A glutamine on a helix of the target, a DUF72 domain-containing protein, sits among side chains from two loops of a nanobody binder. Every structure and binding outcome described here is computed, and none has been measured.

Target sequence: RYAARLGSVEINTSFYRPHLPTTYARWACSVPTYFRFAVKLPRTITHELRLEGCEDALDAFLGQCQHLGDRLGCLLVQLPPSLAHDASRDRCFFEYLRQRHAGHVAVEPRHASWQAAQSMLMDLCI

Starting nanobody: DVQLVESGGGLVQPGGSLRLSCAASGDTSGIIRMGWYRQAPGKQRELVATILRSGSPRYADSVKGRFTISRDNAKNTVYLQMNSLRPEDTAVYYCNAAAFRPYAGGENYWGQGTLVTVSS

Folding the sequences together gives this model.
């Protein structure tokens, strides 16, 4: 349990498998009200679908992790090293996400082309 | 804090049109999304339409093709043009603004609502 040590913790298991809404709710209840979770997006979205056609998967993921309530601090979008930036694909993905999540979003791009995405990400407060 | 003021509700016959407006004031710099939700008696509040700062809209399936959301960023105002109104569109319509705050994350603000009645 790391809840009181840093005031935040990263959930990485969501990258590998979905968790039940009740699991997220239980985690939220196990920490102080000021505590915030960072939750990594599923591998299905970032690595398998590569940010394209992932509306259903994203809806399912958000429906699960939003049971953290006000303890959901940040969504982590870690991208594969092979995923180059595509202006229309990536804007479509992040706009879809911002229509559904107003909190913190952190993107970890691993391909150099993502330097060109800075203005789009700033537009969406990412 | 953000204050939202709605206008434009009223009584209209089926097939008619109304235009809703919502002006945001206060600390508006962080608003990333504005939109409209509605609540009919005995039902849960539901999404109608939202629009990002960029102008990208989202619509509930029940209103696609009939309602159009638009935004004037200079005035911090969102509009909902409602055409081909049906009795099932009768509800209190609420303006919503979602703001991103670096220290607090996402915050939602709500207007007080404006009644739309579609009846012959």

Numbering runs sequentially along each chain, without an antibody scheme. The glutamine is target Gln99, which meets binder Arg33 in CDR1 and Thr50, Leu52, Ser56 and Arg58 in CDR2. The binder's CDR3 lies against a target loop running from Ala102 to His104.

The first mutant carries S54H and S56R in CDR2 and G105H in CDR3, and is predicted to fall far short of the starting design. Both serines originally hydrogen-bond to target Glu95, while Gly105 skims the target loop. The mutant has no reliable bound structure, so lost hydrogen bonds and crowding are only possible causes.

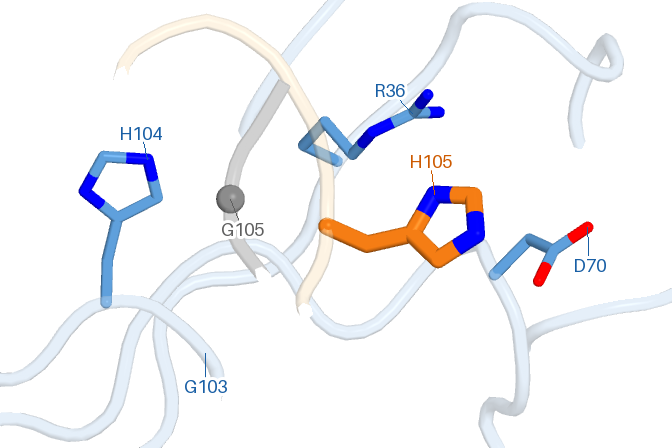
G105H is shown with target Arg36, Asp70, Gly103 and His104, with the old residue gray, the new one orange and the target blue. Each close-up shows one of several predicted models, with close polar atoms joined by dashes; the text follows the consensus of the predictions, so the two can differ.

The change F100T, in CDR3, reads as a probable gain in predicted affinity. Phe100 rests against target Gly103, His104 and Cys125. The smaller threonine keeps the His104 contact and hydrogen-bonds to the backbone of target Ala102, which may suit a hydroxyl better than a ring. Binder Ser56 also settles against target Glu95. F100T is carried forward.

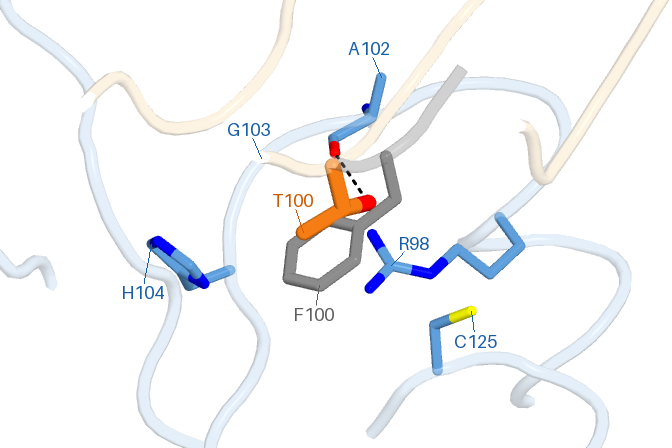
F100T is shown with target Arg98, Ala102, Gly103, His104 and Cys125.

With S54E on the binder, predicted binding is down against the best design so far. The glutamate loses serine's hydrogen bond to target Glu95 and lies against Asp123. A negative charge between these acidic residues is probably repelled.

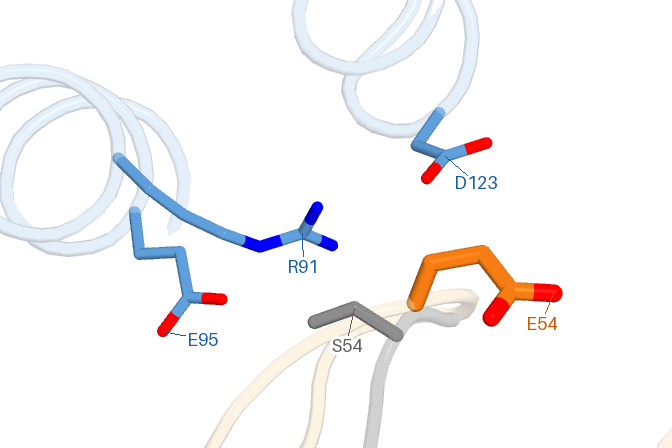
S54E is shown with target Arg91, Glu95 and Asp123.

For the CDR3 mutant with T100P, Y103F and A104G, the modelled interface binds worse. Proline lacks threonine's hydroxyl and loses the bond to target Ala102. Phe103 meets target Arg36, where tyrosine has no steady partner, and Gly104, like alanine, makes only glancing contact. The lost bond may matter, but the changes are not separated here.

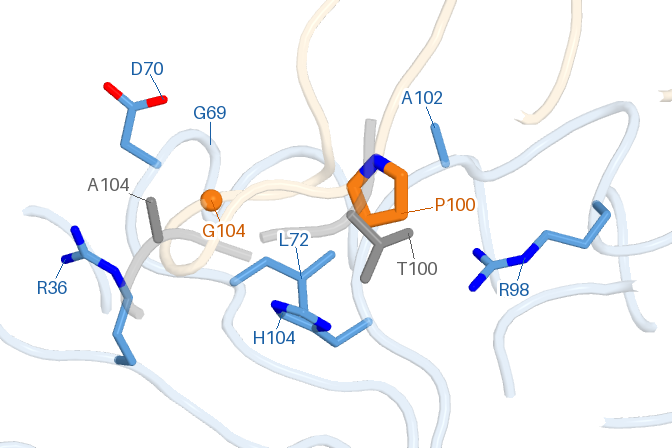
T100P and A104G are shown with target residues including Arg36, Asp70, Ala102 and His104.

The binder carrying S54T is predicted to match the best design so far. Threonine preserves the hydroxyl and its bond to target Glu95, and adds packing against Asp123 and Leu124. The extra contact brings no clear benefit, so serine stays.

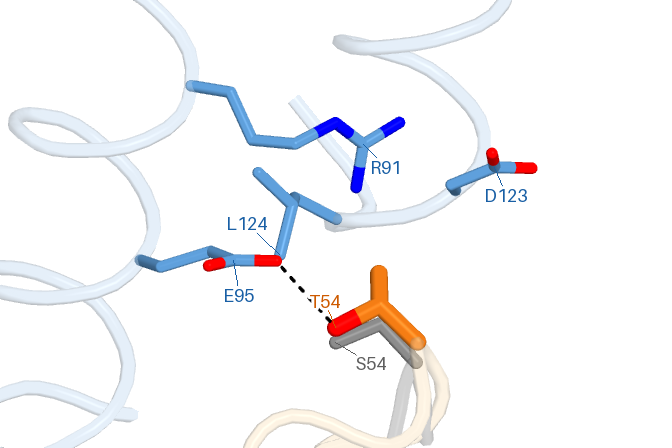
S54T is shown with target Arg91, Glu95, Asp123 and Leu124.

Together, T50Y, R101T and P102N read as a large loss in predicted affinity. Beforehand, binder Thr50 hydrogen-bonds to target Gln99, and the backbones of binder Arg101 and Pro102 bond to target His104. A tyrosine may be too bulky beside Gln99, but the mutant cannot be placed with confidence, and no single change can be blamed.

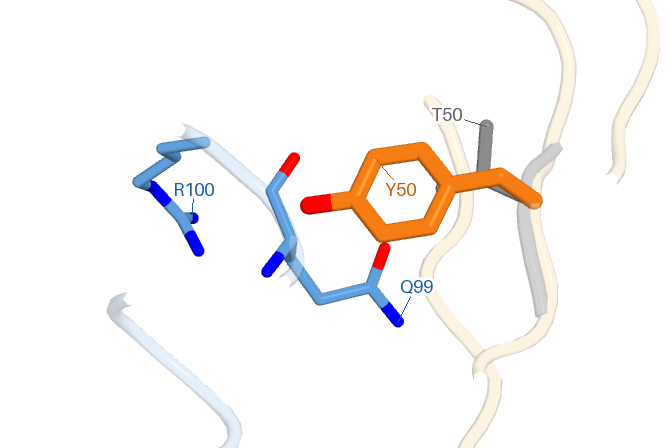
T50Y is overlaid on the earlier design's pose, beside target Gln99 and Arg100.

With Y103F alone, computed binding is flat. Removing the hydroxyl leaves a ring that only brushes target Arg36, Gly73 and His104. The tyrosine has no lasting contact to lose, which may explain the indifference, and it is retained.

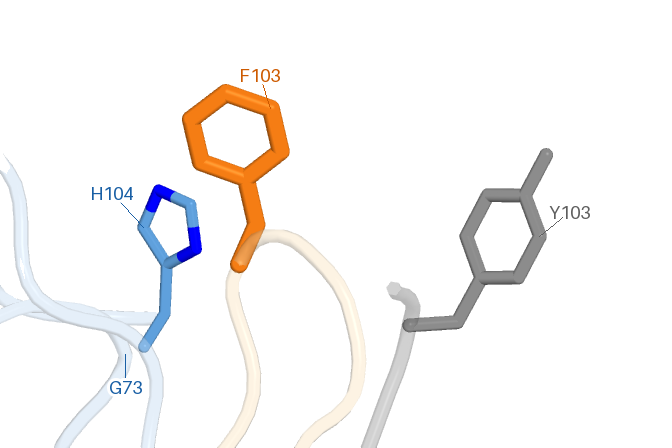
Y103F is shown near target Gly73 and His104, with the old binder overlaid on the new pose.

For the mutant with T100P, P102L and A104G, the interface is expected to bind worse. Gly104 gains a backbone hydrogen bond with target Leu72, but binder position 100 loses its bond to target Ala102, and position 102 its bond to target His104. The new contact apparently fails to make up for a looser hold on that loop.

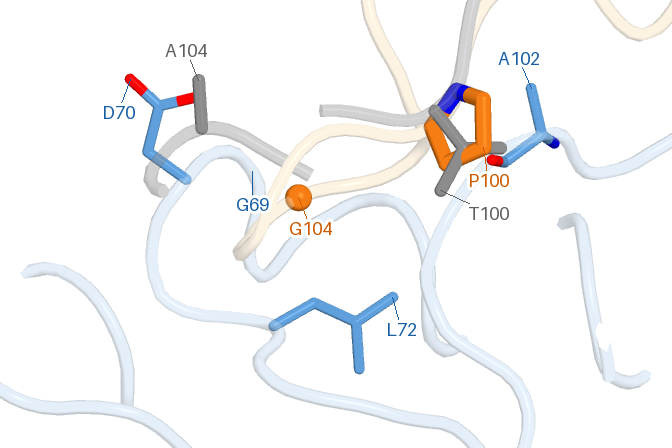
A104G and T100P are shown near target Gly69, Asp70, Leu72 and Ala102, with the old binder overlaid on the new pose.

Carrying only A104G, the binder is predicted to equal the best design so far. Alanine grazes target Arg36, and glycine grazes Arg36, Gly73 and His104. Removing the methyl group frees the backbone but yields no firm contact here, and the change is not kept.

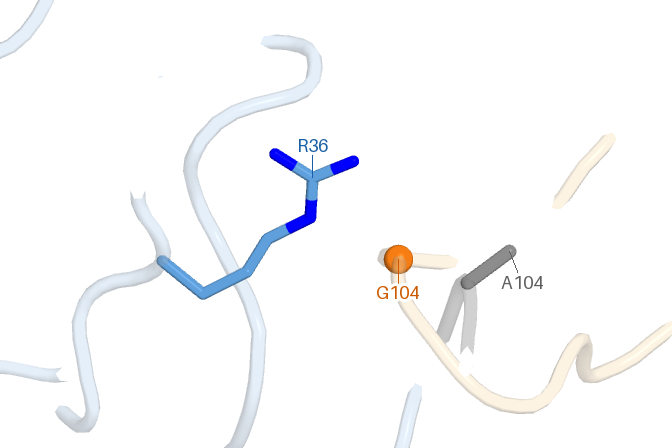
A104G is shown with target Arg36.

The change P102E probably makes no real difference to predicted affinity. Glutamate keeps proline's hydrogen bond to target His104. That bond comes from the binder's backbone, which may be why such different side chains both serve. Proline remains.

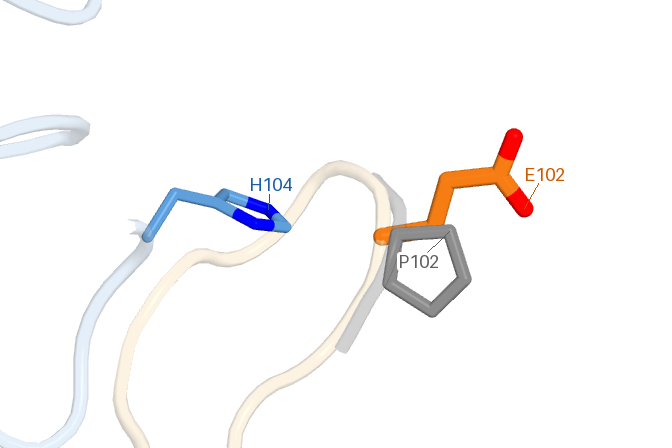
P102E is shown with target His104.

With L52Q in CDR2, predicted binding is sharply down. Leucine nestles against target Glu95, Arg98 and Gln99, whose side chains have nonpolar stems beneath their polar tips. A polar amide probably covers this surface poorly, although the mutant gives no dependable structure to confirm it.

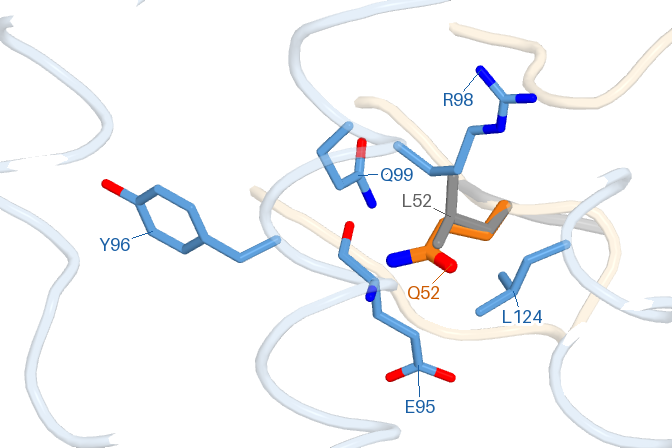
L52Q is overlaid on the earlier design's pose, beside target Glu95, Tyr96, Arg98, Gln99 and Leu124.

For the mutant with I32V, R53K and G106V, one change in each CDR, the modelled interface binds far worse. Binder Ile32 fits against target Arg98, Ala102 and Cys125, Arg53 bonds to the backbone of target Asp123, and Gly106 skims the target loop. Shorter reach at 53 or added bulk at 106 could be responsible, but no trustworthy complex emerges to distinguish them.

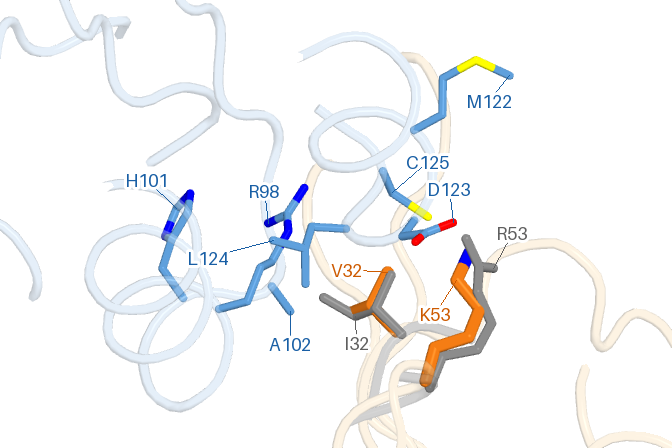
I32V and R53K are overlaid on the earlier design's pose, near target residues including Arg98, Ala102, Asp123 and Cys125.

The binder carrying S54T, A104G and G105P is predicted to outperform the best design so far. Thr54 keeps the bond to target Glu95 and adds packing against Asp123 and Leu124. In CDR3, glancing contacts become firm: Gly104 forms backbone-to-backbone hydrogen bonds with target Gly73 and His104, and Pro105 rests on target Asp70, although Thr100 loses its bond to target Ala102.

S54T and A104G each make little difference alone, so the gain probably comes from the proline or from the combination. A rigid proline beside a flexible glycine may shape a turn that presents the backbone to the target. All three changes are carried forward.

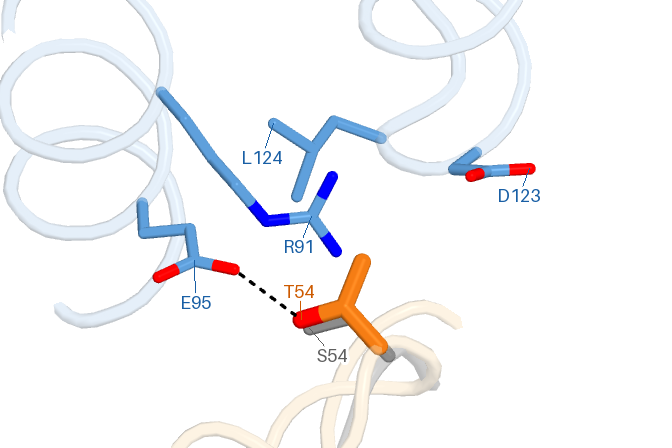
S54T is shown with target Arg91, Glu95, Asp123 and Leu124.

The combination of I32V, T100P and Y103F reads as a probable loss in predicted affinity. Val32 keeps isoleucine's partners, Phe103 stays peripheral, and Pro100 lies against target Gly103 and His104, replacing threonine's faint contacts. However, binder Arg53 loses its bond to target Asp123, and Gly104 its bonds to target Gly73 and His104, suggesting that the loops shift.

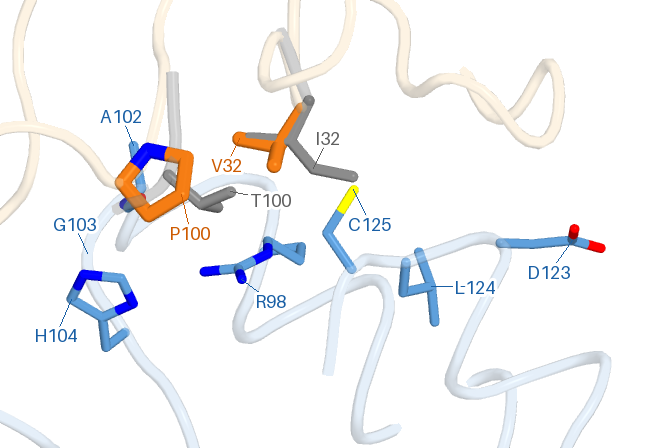
I32V and T100P are shown with target residues including Arg98, Gly103, His104 and Cys125.

With I32V, T100P and E107L, computed binding is down. Val32 again keeps the same partners, and neither glutamate nor leucine at 107 steadily engages the target. Pro100 meets target Gly103, while the backbone bonds of binder Gly104 again disappear. Proline at 100 may distort CDR3, though it is never tested alone.

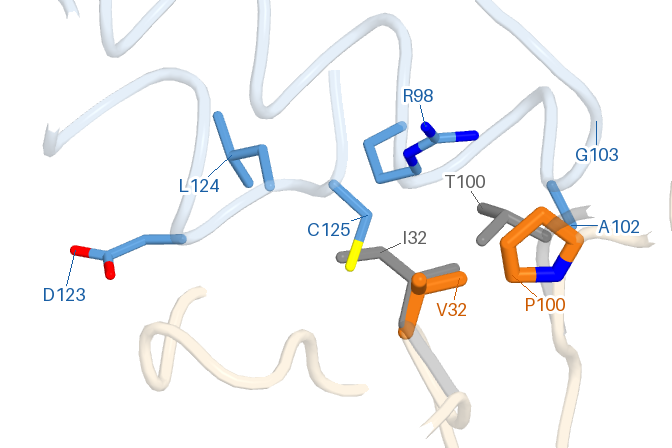
I32V and T100P are shown with target residues including Arg98, Ala102, Gly103 and Cys125.

The best design overall carries S54T, F100T, A104G and G105P. It is predicted to bind far better than the starting nanobody, with moderate confidence in the modelled interface.

Final sequence: DVQLVESGGGLVQPGGSLRLSCAASGDTSGIIRMGWYRQAPGKQRELVATILRTGSPRYADSVKGRFTISRDNAKNTVYLQMNSLRPEDTAVYYCNAAATRPYGPGENYWGQGTLVTVSS

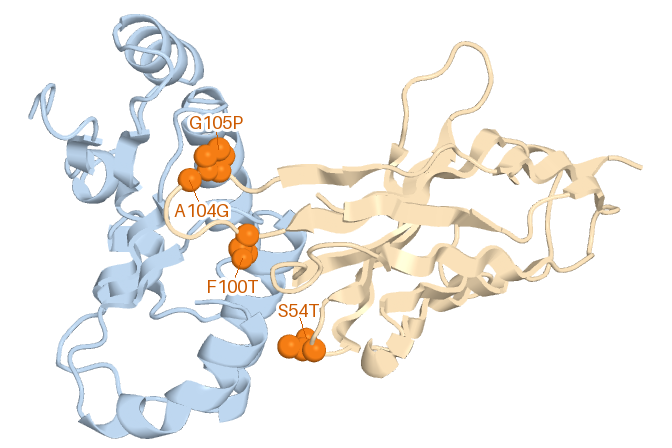
The final complex is shown with the target pale blue, the binder pale orange and the side chains that differ from the start as orange spheres.

Along the target helix, the predictions favor nonpolar packing bordered by hydrogen bonds. Binder Leu52 and Ile32 supply the packing, Arg33 and Thr50 bond to the target around Gln99, and Arg53 reaches the backbone of target Asp123. Small hydroxyl side chains at binder positions 54 and 56 suit target Glu95.

In CDR3, they favor threonine over phenylalanine at 100, a backbone at 102 that bonds to target His104, and glycine followed by proline at 104 and 105, a pair tested only alongside Thr54. The clearest things to avoid are a polar glutamine at binder position 52 and a negative charge at 54. Proline at 100 is also suspect, since every mutant containing it is predicted to bind more weakly.